# A nanobody against a DUF5615 domain-containing protein

A phenylalanine on one of the target's helices sits at the center of this site, surrounded by side chains from all three CDR loops of the starting nanobody. The target is a DUF5615 domain-containing protein from Alphaproteobacteria, and the site combines that helix with a loop at its N-terminus.

Target sequence: MPKAATKLYLFLDNNVPDSIGRYLQRQGHSVQRQRFYIPADSPDPVVAMTALQARRILITQDKDFNSQRFQQDRFATLSRISLSGASVTLLPALKEHLALIEFKWSHGLQTKALRMIAFVKVGNVRFKA

Starting nanobody: QVQLQESGGGLVQAGGSLRLSCAASGRVSSNYFMGWYRQAPGKEREFVATIHKKDLTAYADSVKGRFTISRDNAKNTVYLQMNSLKPEDTAVYYCAAAKATKIKNWRDWRSWSYWGQGTQVTVSS

The two are predicted to dock like this:
């Protein structure tokens, strides 16, 4: 199996399709899925805290994680990959940008960055400073 | 089409420094990874350092703290500053480039699209 350039440790919220989790595992990443750790309908603060306490990057489609409450205080070090677009486009968009996401993560480790926040859609990836 | 030309190699004593340059021609946008690999005799090309845009970098563990990759987009040139050189750094150094959306693994030489001809670095003890 191909190995990732940088291994990511990921926590997928319940709304992220299983196919994305399977793809990420095939690329050599560590994947946890929400429903195996906390209820599928857990409130967003519980989901965010679970990922943070597990020291994992939260993968989500939920725009509520863009709010200021998830950028400050106990969530200031929460890393996140936010996927957007039509459901059928989510995996292709992730495939297209995964190498740069891994690179940003590797750079963050070497420079001791507090977190990574990535926004991913077809044709575009950007990182919040 | 992208063409890459390395320069700055040579012979240096252990503990010394060299600066490699890689001039790119053709259409190299900010969305290209640029990087350095090296190859010692009888070995595969090995990852040394990669840069994306001006400010995102990654290094092989063996060169962290000693080597610095940098990029001048106005000159379309990538540099590798090599300090505290050791005999085990002796190799042919290659510049490489690939679009960020096309490369699968920036640590894997087989993933890169364009290569220079190489420049020899020899570190004597």
């Amino acid at each position: 199996m191909p190995k990732a350039a940088t291994k990511l440790y990921l926590f997928l919220d319940n709304n992220v399709p299983d196919s994305i989790g399977r793809y990420l595992q095939r690329q050599g990443h560590s994947v946890q899925r929400q429903r195996f750790y906390i209820p599928a309908d857990s409130p967003d603060p519980v989901v965010a805290m679970t990922a943070l306490q597990a020291r994992r990057i939260l993968i989500t489609q939920d725009k509520d994680f863009n709010s200021q409450r998830f950028q400050q205080d106990r969530f200031a070090t929460l890393s996140r990959i936010s996927l957007s677009g039509a459901s059928v486009t989510l995996l292709p968009a992730l495939k297209e940008h995964l190498a740069l996401i891994e690179f940003k993560w590797s750079h963050g480790l070497q420079t001791k960055a507090l977190r990574m926040i990535a926004f991913v859609k077809v044709g575009n990836v950007r990182f919040k400073a | 089409q992208v063409q890459l030309q390395e320069s700055g190699g040579g012979l240096v004593q252990a503990g010394g420094s060299l600066r490699l340059s890689c001039a790119a021609s053709g259409r190299v946008s900010s969305n290209y990874f640029m990087g350095w690999y090296r190859q010692a005799p009888g070995k595969e090309r090995e990852f040394v350092a990669t840069i994306h845009k001006k400010d995102l970098t990654a290094y092989a563990d063996s060169v962290k703290g000693r080597f610095t990759i940098s990029r001048d987009n106005a000159k379309n040139t990538v540099y590798l500053q090599m300090n505290s050189l050791k005999p085990e750094d002796t190799a042919v150094y290659y510049c490489a480039a690939a679009k960020a959306t096309k490369i699968k693994n920036w640590r894997d030489w087989r993933s890169w699209s364009y290569w220079g001809q190489g420049t020899q670095v020899t570190v004597s003890s």

Residues are numbered sequentially along each chain, not by an antibody scheme, and the central phenylalanine is target Phe103. All structures and effects described here come from computation, not from experiment.

## Isoleucine in place of Val28

With isoleucine in place of Val28 in the binder's CDR1, predicted binding is essentially unchanged. Neither side chain keeps a steady contact with the target, so the added carbon appears to have nothing to act on. Val28 stays.

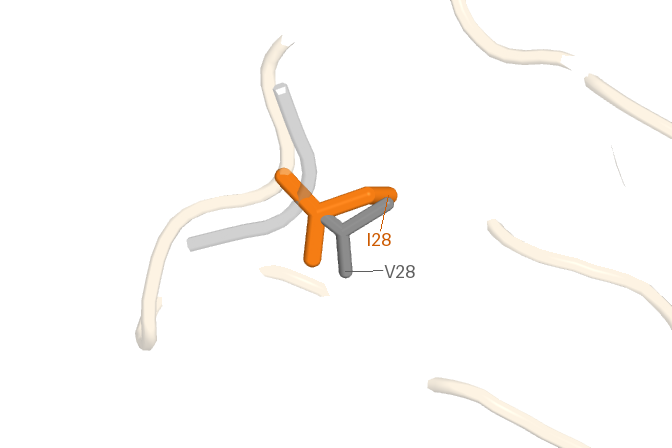
Isoleucine in place of binder Val28, with the old side chain gray and the new one orange; target residues, blue in close-ups, are too distant to appear here. Here and below, any dashes link polar atoms that lie close in one sampled model; a bond that most other predictions lack is treated as absent in the text.

## Serine in place of Arg107

Serine in place of Arg107 in CDR3 gives a predicted loss. The arginine lies against target Ala5 and hydrogen-bonds to its backbone, while the short serine only grazes that residue. Binder Trp106 also loses its packing and backbone hydrogen bond with target Ala99, which suggests that the arginine helps position its neighbor. Arg107 is kept.

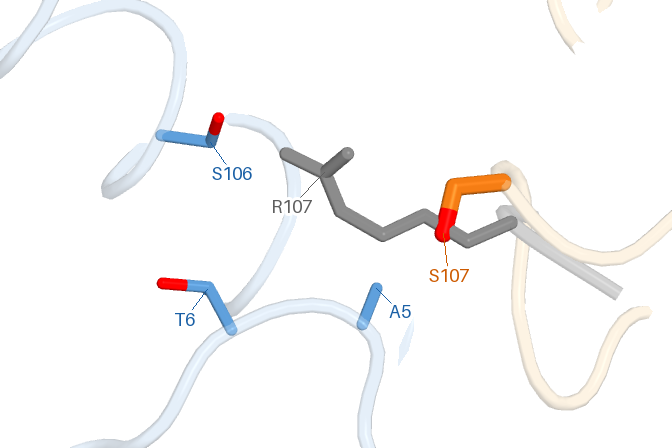
Serine in place of binder Arg107, with target Ala5, Thr6 and Ser106.

## Tyrosine in place of Asn105

The variant with tyrosine in place of Asn105, also in CDR3, is predicted to bind far worse. Asparagine hydrogen-bonds to the backbone of target Lys3 and touches Ala5. Tyrosine spreads over target Pro2, Lys3 and Ala4 without that bond, and binder Trp106 and Arg107 lose their hydrogen bonds to the target backbone too. The bulky ring probably nudges this whole stretch out of alignment, so Asn105 remains.

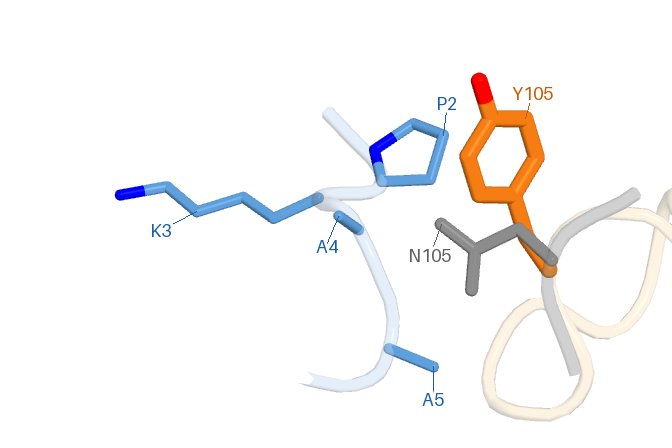
Tyrosine in place of binder Asn105, with target Pro2, Lys3, Ala4 and Ala5.

## Leucine in place of Trp106

Leucine in place of Trp106 in CDR3 brings a large predicted loss. Tryptophan bridges both parts of the site, touching target Ala5 in the loop and Ala99, Phe103 and Ser106 in the helix, with a hydrogen bond to the Ala99 backbone. The leucine variant cannot be placed reliably on the target, plausibly because its side chain lacks both the reach and the hydrogen-bond donor. The edit is dropped.

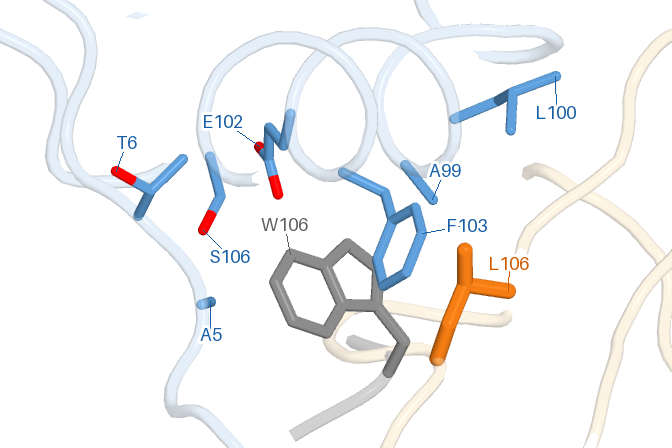
Leucine in place of binder Trp106, with target residues including Ala5, Ala99, Phe103 and Ser106.

## Threonine in place of Ala58

Threonine in place of Ala58 in CDR2 gives a predicted gain. Both residues rest against target Phe103, so there is no new partner, but the larger, branched side chain may fill the space beside the ring more fully. This variant becomes the best design so far.

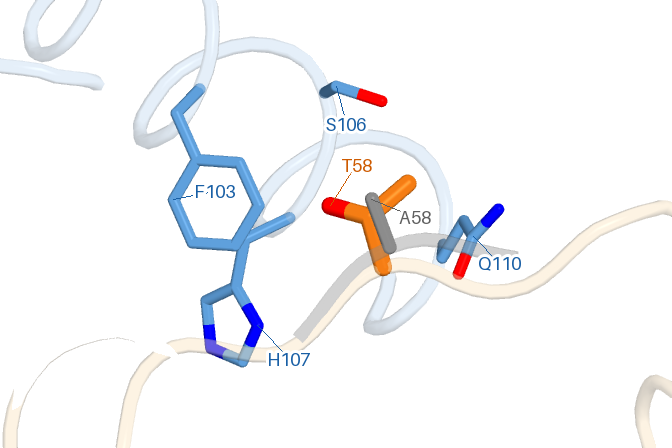
Threonine in place of binder Ala58, with target Phe103, Ser106, His107 and Gln110.

## Tyrosine in place of Phe33, phenylalanine in place of Thr50

Together, tyrosine in place of Phe33 in CDR1 and phenylalanine in place of Thr50 in CDR2 produce a large predicted loss. Both original residues touch target Phe103, and Phe33 also meets target Leu100. The variant has no dependable modelled position. Enlarging both side chains may crowd the central ring, though neither edit can be blamed alone. Both are discarded.

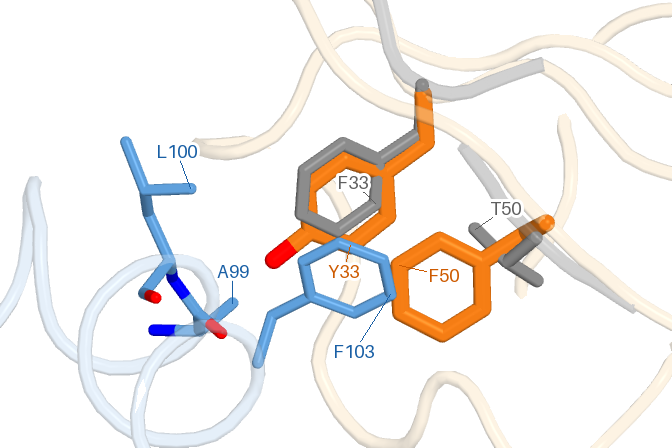
Tyrosine in place of binder Phe33 and phenylalanine in place of Thr50, laid onto the earlier design's pose, with target Ala99, Leu100 and Phe103.

## Phenylalanine in place of Trp106

With phenylalanine in place of Trp106, the nanobody is predicted to bind worse. The new ring keeps target Ala5 and Phe103 and picks up Glu102, but gives up Ser106 and the hydrogen bond to the Ala99 backbone. Since the loss is milder than with leucine, an aromatic ring seems to do part of the job, with the indole's size and NH group supplying the rest. Trp106 stays.

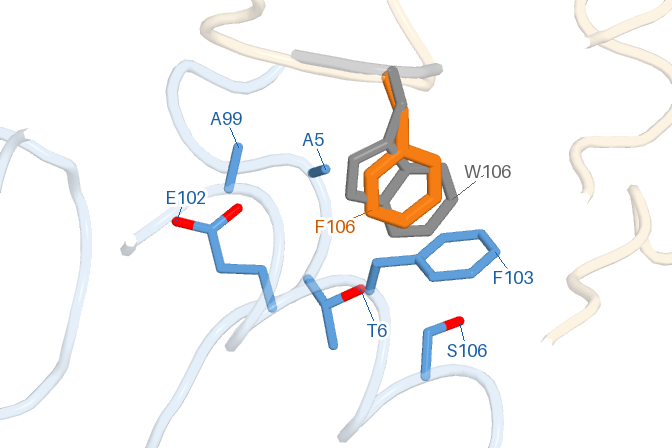
Phenylalanine in place of binder Trp106, with target residues including Ala5, Ala99, Glu102 and Phe103.

## Leucine in place of Thr58, aspartate in place of Ala100

A predicted gain follows from leucine in place of Thr58 in CDR2 combined with aspartate in place of Ala100 in CDR3. Leucine keeps target Phe103 and extends along the helix to Ser106 and Gln110. Aspartate, like the alanine, only brushes target Glu96 and Ala99, and adds a faint touch on Leu100. Binder Trp106 also gains contact with target Glu102.

Broader coverage of the helix may explain the result, but the contributions of the two edits cannot be separated. Both pass into the best design so far.

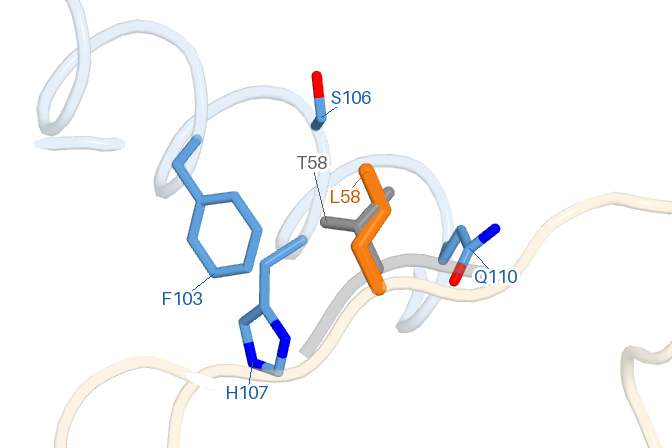
Leucine in place of binder Thr58, with target Phe103, Ser106, His107 and Gln110.

## Leucine in place of Phe33

Leucine in place of Phe33 in CDR1 results in a predicted loss. Phenylalanine spans target Leu100 and Phe103, whereas leucine reaches only Phe103. Hydrophobic character alone is apparently not enough to cover this patch, and Phe33 is retained.

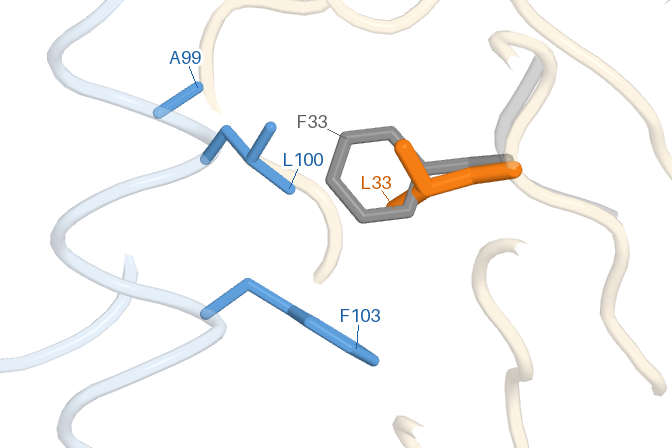
Leucine in place of binder Phe33, with target Ala99, Leu100 and Phe103.

## Valine in place of Leu58

The variant carrying valine in place of Leu58 is predicted to bind better. Valine keeps target Phe103 and Ser106 and trades Gln110 for His107. Taken with threonine's advantage over alanine, this suggests that a compact side chain branching near the backbone fits well against these turns of the helix. Val58 joins Asp100 in the best design so far.

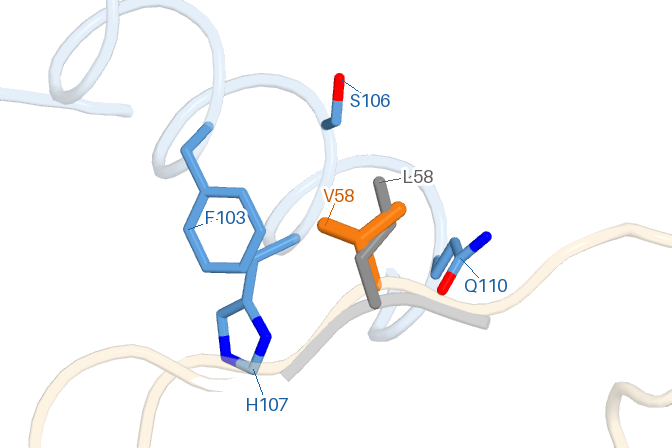
Valine in place of binder Leu58, with target Phe103, Ser106, His107 and Gln110.

## Phenylalanine in place of Asp108

Phenylalanine in place of Asp108 in CDR3 leaves predicted binding about level. Either residue lies against target Met1, and a chain end may be too mobile to favor an aromatic ring over a small acid. Asp108 stays.

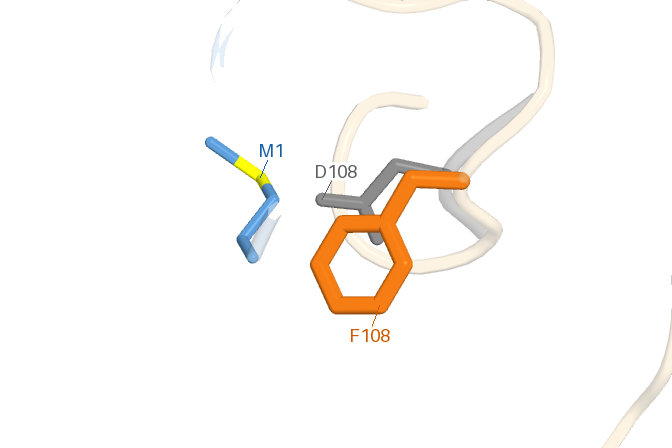
Phenylalanine in place of binder Asp108, with target Met1.

## Lysine in place of Asp100

Lysine in place of Asp100 in CDR3 leads to a predicted loss. Both residues only skim target Glu96 and Leu100, and lysine exchanges a faint contact with Ala99 for one with Val125. These contacts do not explain the result, especially as a positive charge might be expected to suit the nearby glutamate. The binder keeps Asp100.

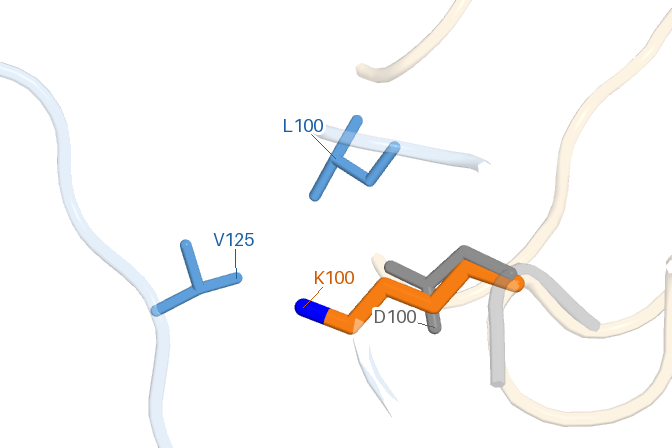
Lysine in place of binder Asp100, with target Leu100 and Val125.

## Tyrosine in place of Asp55

Tyrosine in place of Asp55 in CDR2 makes no clear difference to predicted binding. Each has only a glancing contact with target His107, so the position seems too peripheral for a ring to help. The edit is not carried forward.

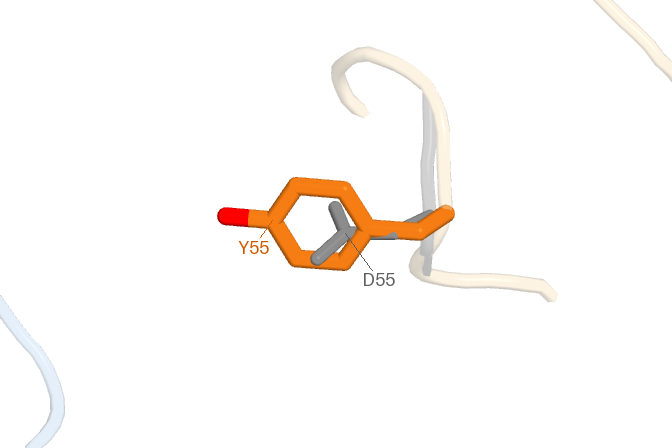
Tyrosine in place of binder Asp55, with no target residue near enough to be drawn.

## Threonine in place of Leu56

With threonine in place of Leu56 in CDR2, the design is predicted to bind about as well. Threonine preserves leucine's contacts with target Phe103 and His107 and loses the one with Lys104, which therefore appears to matter little. Leu56 remains.

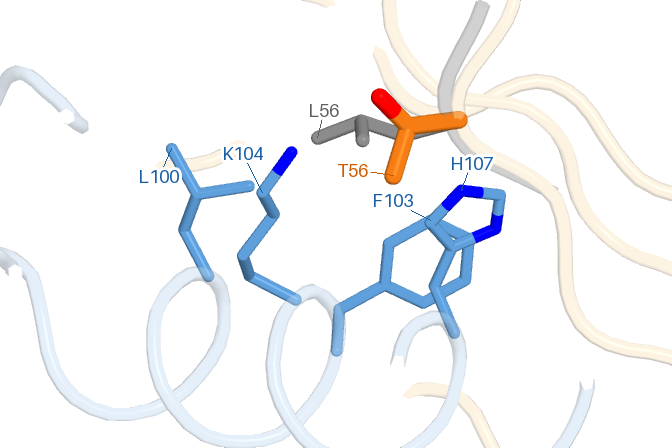
Threonine in place of binder Leu56, with target Leu100, Phe103, Lys104 and His107.

## Leucine in place of His52, histidine in place of Thr57

Pairing leucine in place of His52 with histidine in place of Thr57, both in CDR2, causes a large predicted loss. His52 rests on target Leu100 and Phe103, and the Thr57 backbone hydrogen-bonds to target His107. In the variant the nanobody shifts, leaving Leu52 loosely beside target Pro45 and Arg69, and His57 just within reach of target Asp41.

Binder Leu56 also leaves target Phe103, and binder Asn105 and Trp106 lose their hydrogen bonds to the backbones of target Pro2 and Ala99. Either edit or both could be responsible, and neither is kept.

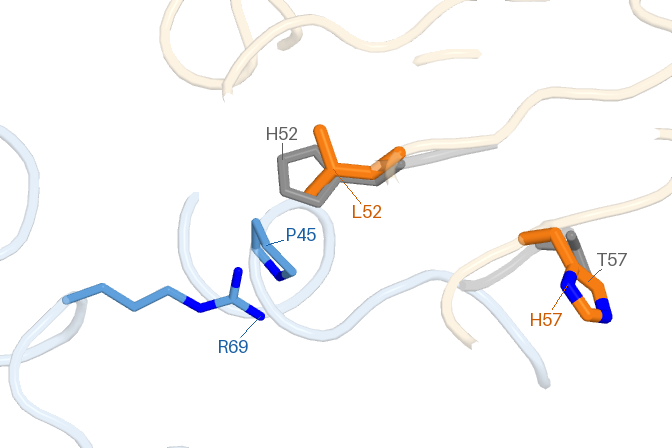
Histidine in place of binder Thr57 and leucine in place of His52, with the old binder laid onto the new pose beside target Pro45 and Arg69.

## The final design

The best design overall has valine in place of Ala58 and aspartate in place of Ala100. It is predicted to bind far better than the starting nanobody, and its interface is modelled with confidence.

Final sequence: QVQLQESGGGLVQAGGSLRLSCAASGRVSSNYFMGWYRQAPGKEREFVATIHKKDLTVYADSVKGRFTISRDNAKNTVYLQMNSLKPEDTAVYYCAAAKDTKIKNWRDWRSWSYWGQGTQVTVSS

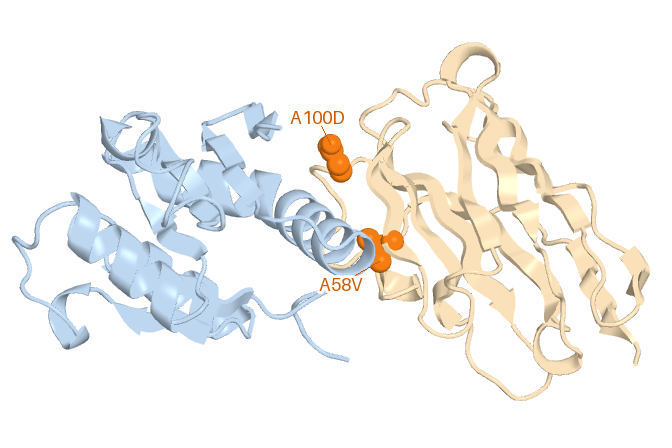
The final complex, with the target pale blue, the binder pale orange and the side chains that differ from the start as orange spheres.

## What this target wants from a binder

The predictions favor a close fit around target Phe103, provided by binder Phe33, Thr50, His52, Leu56, Val58 and Trp106. Position 58 does best with compact, branched valine, and position 33 prefers phenylalanine to leucine. Farther along the helix, the backbones of binder Thr57 and Tyr59 hydrogen-bond to target His107 and Gln110, and framework Lys64 also engages Gln110.

In CDR3, the predictions favor side chains that hydrogen-bond to the target backbone: a small amide at 105, tryptophan at 106 and a long arginine at 107. Aspartate is preferred to lysine at binder position 100, though its advantage over alanine is not tested alone. Binder positions 28, 55, 56 and 108 tolerate the edits tried without a predicted gain.

On these predictions, the edits to avoid are smaller side chains at binder positions 33, 106 and 107, a bulky ring at 105, enlarging 33 and 50 together, and combining leucine at 52 with histidine at 57.